# Fitting a minibinder to serine acetyltransferase

How can a small protein cover a surface where greasy side chains lie among charged ones? On Enterobacter serine acetyltransferase, the site mixes aromatic and aliphatic helix residues with lysines, arginines and exposed loop backbone. The structures and outcomes here come from a structural model, and though plausible, they are untested.

Target: MMSNKSFSWLKVLHKAYKCPDRRFNFWWRIASYLFHSGGSFKKNIARHINRKLIQKYNTEIQLSATIEPGLVVTHFLSVAINGCSVIGSNFKIRHNCTIGIGGGIGEHFNDPIIRIGDNVEVGTGTCIIGHNLTIGDNVSIGAMSFINKDIPNNTVVFTEKKQLMKSK

Starting 63-residue binder: MKKLIIDTLKDFADDEEEAKEIEEFIKNNPDEAIYIFFKLFLLLLKEDSDMFRLLFRFFKKFS

The predicted pose of the binder on its target:
Amino acid sequence: MMSNKSFSWLKVLHKAYKCPDRRFNFWWRIASYLFHSGGSFKKNIARHINRKLIQKYNTEIQLSATIEPGLVVTHFLSVAINGCSVIGSNFKIRHNCTIGIGGGIGEHFNDPIIRIGDNVEVGTGTCIIGHNLTIGDNVSIGAMSFINKDIPNNTVVFTEKKQLMKSK
Amino acid sequence: MKKLIIDTLKDFADDEEEAKEIEEFIKNNPDEAIYIFFKLFLLLLKEDSDMFRLLFRFFKKFS
């Protein structure tokens, strides 16, 4: 029936056919490969592929970003990842998240980079903003977080919030 | 190319165990892994007429 040496490639083909999230990753990997392979023709193809992905999935991962395997985008709704991002394995990001370069009008940063390690999870509504920022391995970032400082390995980040309630 | 195939196929894993199985398969069966990647490409191209038309336009310009 099933071989111990065979991964579930039939399951892989089925996921590709049925699951939009796996189709996004497939095409983005091809675009990323073409973009980094050099040559203006390949880069032009890559940019056009990514433009279609942005339009179809409301998700922009800039092609200069590097992301190791295991990317999971949960709910393709308003996710933006800046091209200066270097992201490890098993990165999970929810909707309404931005990874971007901070700064006002006219600000310029030489060689900005946002490093994110392995096994990082980003809760919905989170902004990770910096120009020289490192997030370690095994980090969980709670919903509605604003991250502009380095985070060490093995850390859970959450933001204390106070609800103010007043009778009408 | 090899990194593309590895990264792409591992993205289909549901957990780390399946990802390890996929990577082991690729290492032990490189020609079959290439074949599977090509099948995925054709399948997804057939499923996305907009992507097909985009890539076909580039092929026409190249020829």
């Amino acid at each position: 029936m099933m071989s111990n040496k065979s991964f579930s490639w039939l399951k892989v083909l089925h996921k590709a056919y049925k699951c939009p999230d796996r189709r996004f990753n497939f095409w983005w990997r091809i675009a990323s490969y073409l973009f980094h392979s050099g040559g203006s023709f390949k880069k032009n193809i890559a940019r056009h592929i990514n433009r279609k992905l942005i339009q179809k999935y409301n998700t922009e991962i800039q092609l200069s970003a590097t992301i190791e395997p295991g990317l999971v985008v949960t709910h393709f709704l308003s996710v933006a990842i800046n091209g200066c991002s270097v992201i490890g394995s098993n990165f999970k990001i929810r909707h309404n998240c931005t990874i971007g370069i901070g700064g006002g009008i006219g600000e310029h940063f030489n060689d900005p980079i946002i490093r994110i390690g392995d096994n990082v999870e980003v809760g919905t509504g989170t902004c990770i903003i910096g120009h020289n920022l490192t997030i370690g391995d095994n980090v969980s970032i709670g919903a509605m977080s604003f991250i502009n400082k380095d985070i060490p390995n093995n850390t859970v980040v959450f933001t204390e919030k106070k609800q103010l309630m007043k009778s009408k | 190319m090899k990194k593309l195939i590895i990264d792409t196929l591992k993205d289909f894993a549901d957990d780390e165990e399946e990802a390890k199985e996929i990577e082991e398969f690729i290492k032990n069966n490189p020609d079959e892994a290439i074949y599977i990647f090509f099948k995925l490409f054709l399948l997804l191209l057939k499923e996305d007429s907009d992507m097909f038309r985009l890539l076909f336009r580039f092929f026409k310009k190249f020829s």

Each round makes substitutions in the working design, the best binder so far, and is compared with it.

## Round 1

Binder F12 touches target V12, K15, A16 and R22, while binder L40 and L44 share target F26. What follows from F12->Y, L40->H and L44->D?

Predicted affinity falls sharply. Y12 and H40 both lose target V12, and D44 leaves F26, though it forms a salt bridge with target R23. Polar groups probably cost too much on this hydrophobic patch.

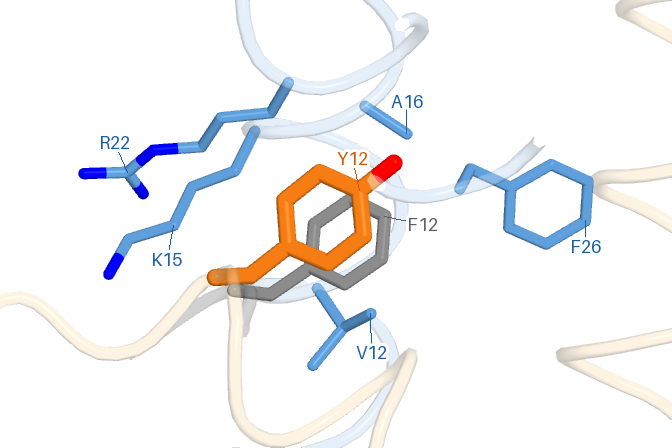
F12->Y beside target V12, K15, A16, R22 and F26, with the old side chain gray, the new orange and the target blue. Each close-up shows one of several predicted models, with close polar atoms joined by dashes; a bond that most other predictions lack is treated as absent in the text.

## Round 2

Binder D50 rests against target K52, and M51 against target W27 and I49. How do F12->L, D50->E and M51->L fare?

Predicted binding is reduced. L12 gives up target K15 and A16, but E50 pairs with K52 and L51 keeps methionine's partners. These contacts single out no cause.

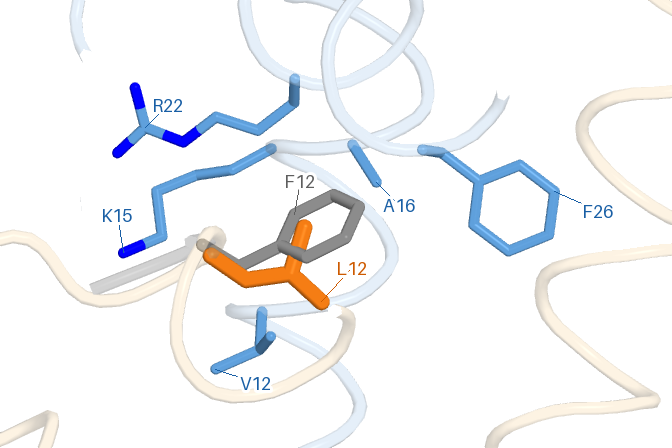
F12->L with target V12, K15, A16 and R22.

## Round 3

Binder E18 pairs with target K15, and I36 lies on target W9. What about E18->H, I36->T and M51->D?

The set is predicted to be very harmful. H18 loses the salt bridge, T36 still reaches W9, and D51 abandons target W27 and I49 for K56. The new ion pair probably cannot replace hydrophobic packing.

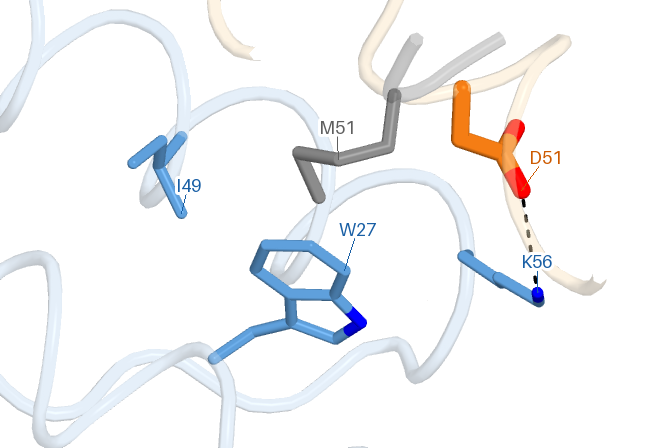
M51->D with target W27, I49 and K56.

## Round 4

Binder K10 touches target P69, and K39 grazes target W9. What happens with K10->M, F12->Q and K39->L?

Predicted binding is essentially unchanged. M10 keeps P69 and L39 makes no lasting contact. Q12 retains target V12 and hydrogen-bonds to the backbone of target R22, so position 12 apparently can do without a ring.

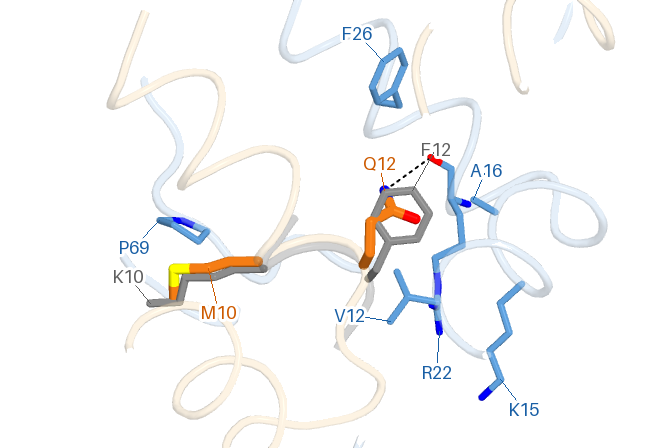
F12->Q and K10->M with target V12, R22 and P69.

## Round 5

Binder D14 pairs with target K11, K15 and R22, while I22 has no steady partner. What do F12->D, D14->E and I22->M do?

By the model, this variant is less likely to bind. D12 pairs with R22 and M22 reaches target W9, but E14 keeps only K15, which binder E18 loses. A thinner charge network, or a carboxylate beside target V12, may be responsible.

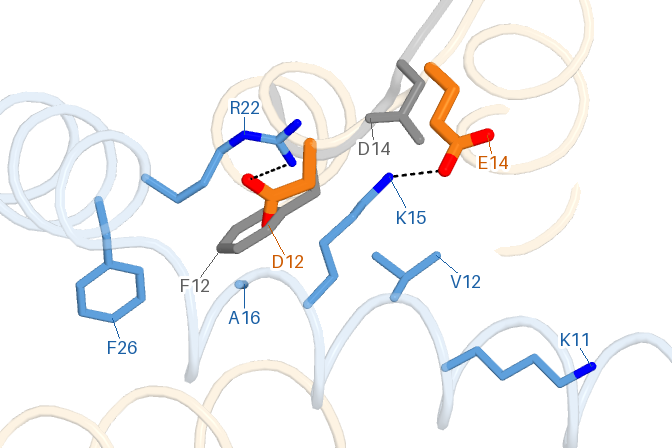
F12->D and D14->E with target K11, V12, K15 and R22.

## Round 6

Binder A19 lacks steady contacts, L43 touches target Y17, and L55 meets target W27 and I49. Where do A19->K, L43->F and L55->F lead?

Predicted affinity rises, and this becomes the working design. K19 hydrogen-bonds to target N90 and the P69 backbone, F43 adds target L13 and A16, and F55 keeps leucine's partners. Broader packing and new hydrogen bonds plausibly share the credit.

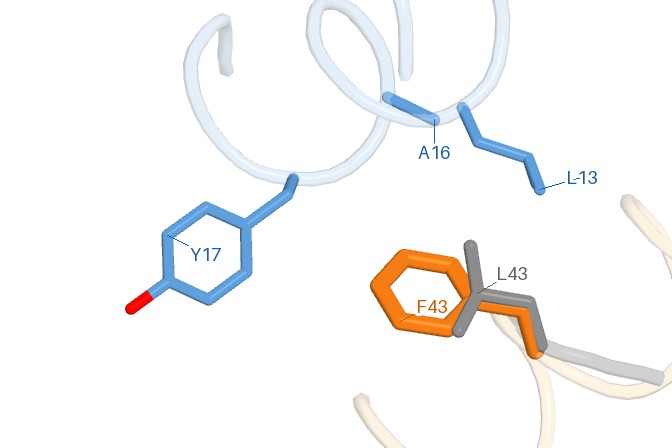
L43->F with target L13, A16 and Y17.

## Round 7

Binder L9 and E47 have no steady partners here, while L44 touches target R23, F26 and W27. How do L9->F, L44->M and E47->L compare?

Predicted binding is improved, and all three are carried forward. F9 reaches target F7 and V12, L47 covers target A16 and Y17, and M44 preserves the old contacts. Extra buried hydrophobic surface is the likely reason, even though binder K19 lets go of target P69.

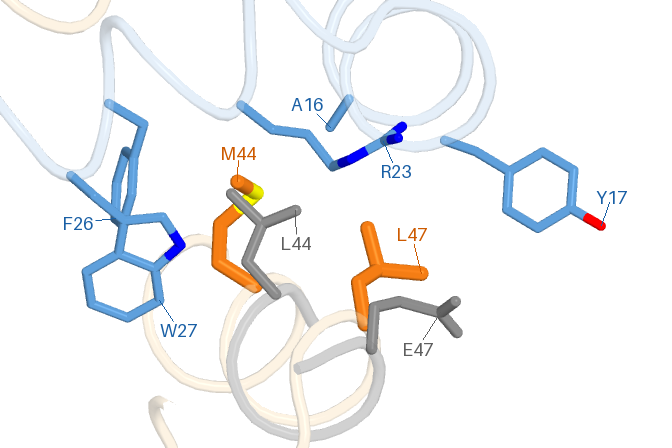
L44->M and E47->L with target A16, Y17, R23, F26 and W27.

## Round 8

Binder D7 touches target R29 and P69, near the like charge of target E68. I36 meets target W9, and L54 meets target H48 and I49. What comes of D7->L, I36->F and L54->I?

They are predicted to be harmless, and the working design stands. Each keeps its packing partners, and removing the charge repulsion brings no evident net gain.

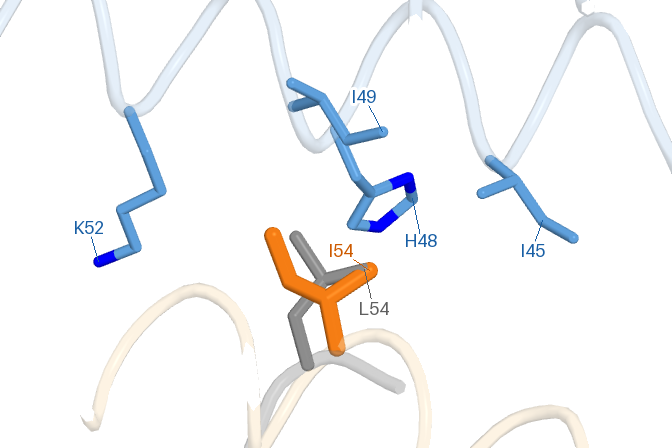
L54->I with target I45, H48, I49 and K52.

## Round 9

Binder L4 lies on target R29 and Y33, F55 on target W27, I45 and I49, and F58 on target F41, N44, I45 and H48. What is the effect of L4->Y, F55->E and F58->Y?

Predicted binding is greatly reduced. Y4 adds target I30, but E55 merely brushes target K52 and Y58 loses steady contact. A charge facing hydrophobic residues probably pushes the binder's fourth helix out of place.

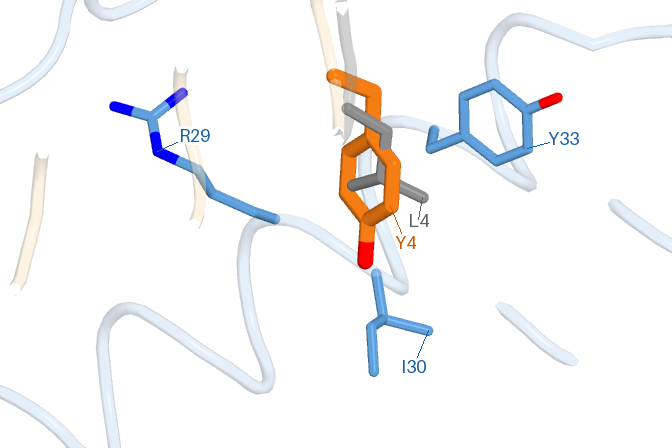
L4->Y with target R29, I30 and Y33.

## Round 10

Binder D11 pairs with target R29 and hydrogen-bonds to the G70 backbone. E32 grazes target M1, and L45 touches target W27. What results from D11->Y, E32->Y and L45->I?

Predicted affinity falls steeply. Y32 reaches target M2 and I45 keeps W27. Y11 hydrogen-bonds to target N25 and the L71 backbone but forfeits the salt bridge, the likeliest cost.

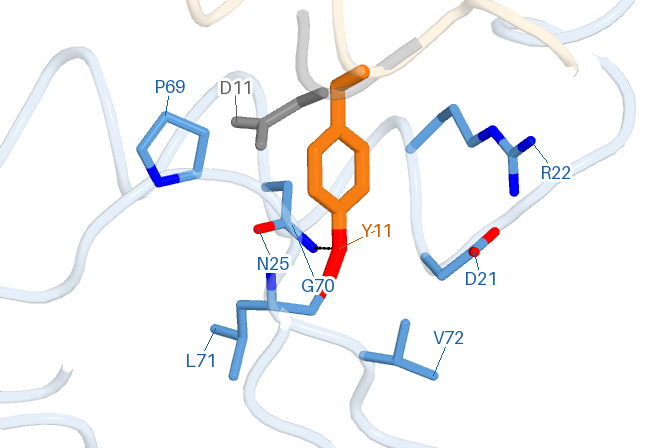
D11->Y with target R22, N25, G70 and L71.

## Round 11

Binder I22 now touches target F7, and K39 touches target W9. How does the model judge I22->V, K39->G and L54->I?

Predicted affinity holds about level, so none is kept. G39 loses W9, but V22 and binder F25 pick it up, perhaps compensating. I54 again holds target H48 and I49.

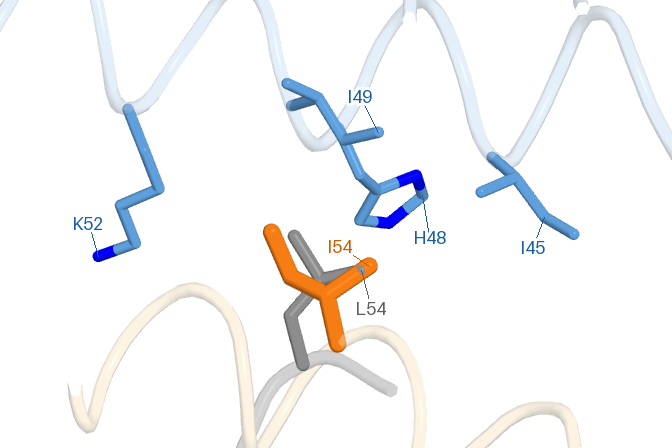
L54->I with target H48 and I49.

## Round 12

Binder A13 skims target K15 and R22, E16 hydrogen-bonds to target N90, and F62 rests on target F41. What should we expect from A13->D, E16->Q and F62->L?

Predicted binding barely moves, and the working design stays. D13 and Q16 make only glancing contacts, while L62 keeps F41. The N90 bond from position 16 seems dispensable.

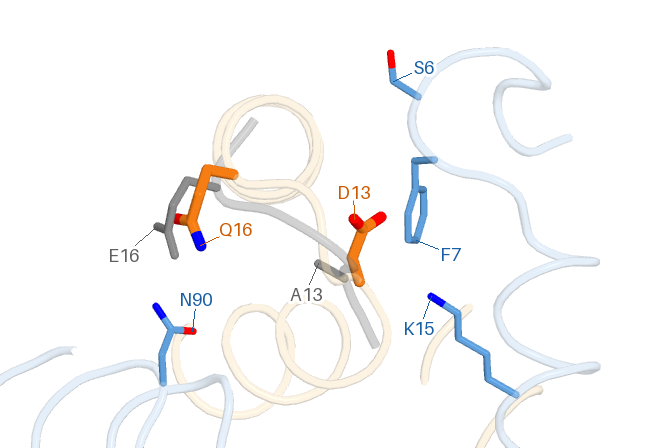
A13->D and E16->Q with target S6, F7, K15 and N90.

## Round 13

Binder D7 sits against target R29 and P69, I36 against target W9, and F62 against target F41. What happens under D7->E, I36->E and F62->I?

The model finds this variant far less likely to bind. It cannot place the binder reliably, so there are no contacts to interpret. A charge against W9 is one suspect, since phenylalanine was tolerated at 36.

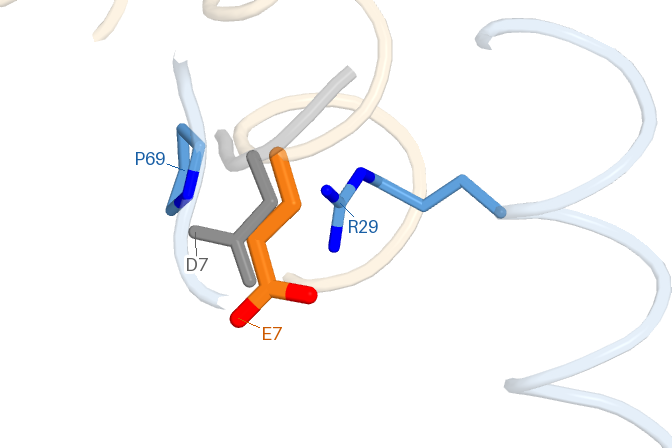
D7->E with target R29 and P69.

## Round 14

Binder I26 and A33 make no steady target contact, while F58 spans target F41, N44, I45 and H48. How do I26->V, A33->I and F58->Y turn out?

The trio is predicted to be harmless but is not adopted. V26 and I33 stay off the target, and Y58 packs against F41 and I45 while hydrogen-bonding to H48. Tyrosine can apparently fit, which points toward F55->E in round 9.

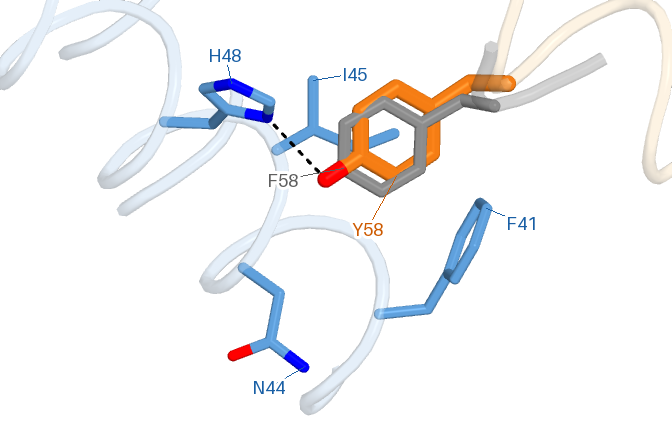
F58->Y with target F41, N44, I45 and H48.

## Round 15

Binder K19 hydrogen-bonds to target N90. What if K19->A accompanies I26->V and F58->Y?

Predicted binding is about unchanged, leaving the working design in place. A19 loses N90, while V26 and Y58 behave as before. Lysine therefore seems to matter little now, hinting that the phenylalanines contributed more in round 6.

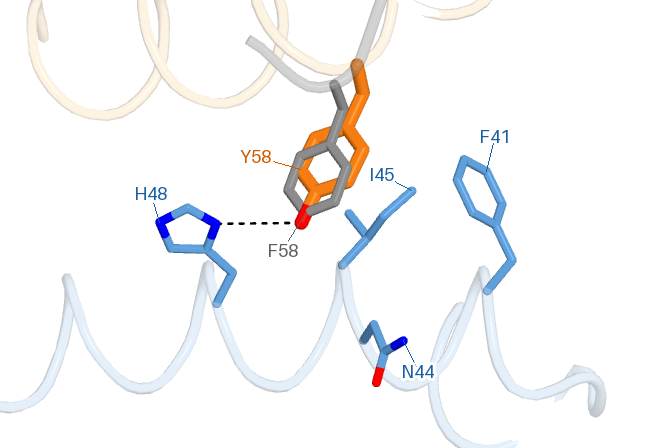
F58->Y with target F41, I45 and H48.

## Round 16

Binder L4 touches target R29 and Y33, K10 touches target P69, and I22 touches target F7. What do L4->I, K10->R and I22->P bring?

The combination is predicted to be harmful. I4 trades R29 for target I30, while R10 and P22 keep their partners. Proline lacks a backbone NH and may distort the binder's second helix, though its effect is not isolated.

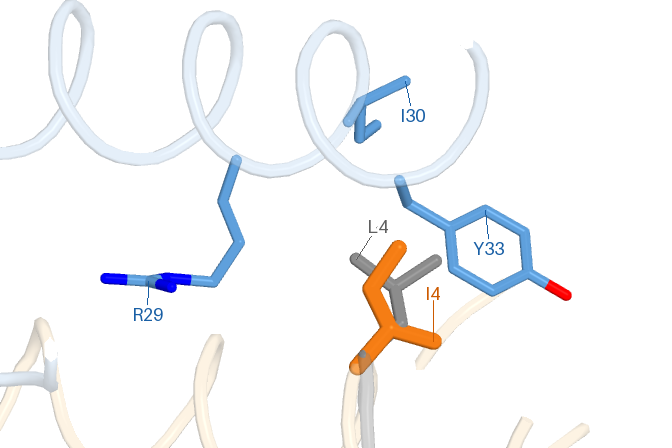
L4->I with target R29, I30 and Y33.

## What this target wants

The best design comes from round 7. It carries L9->F, A19->K, L43->F, L44->M, E47->L and L55->F, and is confidently modelled with better predicted binding than the start.

Final binder: MKKLIIDTFKDFADDEEEKKEIEEFIKNNPDEAIYIFFKLFLFMLKLDSDMFRLFFRFFKKFS

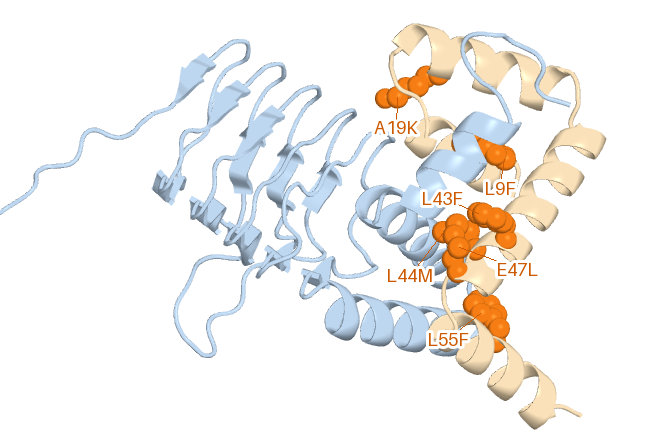
The final complex, with the target pale blue, the binder pale orange and side chains that differ from the start as orange spheres.

The predictions favor broad hydrophobic coverage. Binder F9, L40, F43 and L47 cover the patch running across target F7, V12, L13, A16 and Y17. Binder F41, M44, M51 and F55 surround target W27, and position 58 accepts phenylalanine or tyrosine against target F41 and I45. Position 36 does best with a sizeable nonpolar side chain on target W9.

Along the basic edge, the model favors aspartates, with binder D11 facing target R29 and D14 facing target K11 and K15. Positions 16, 19, 39 and 54 look more forgiving.

Since substitutions came in groups, individual blame remains an inference. Still, the predictions argue against acids at binder positions 36, 44, 51 and 55, even where a salt bridge can form, and against histidine at 40, tyrosine at 11 or proline in the second helix.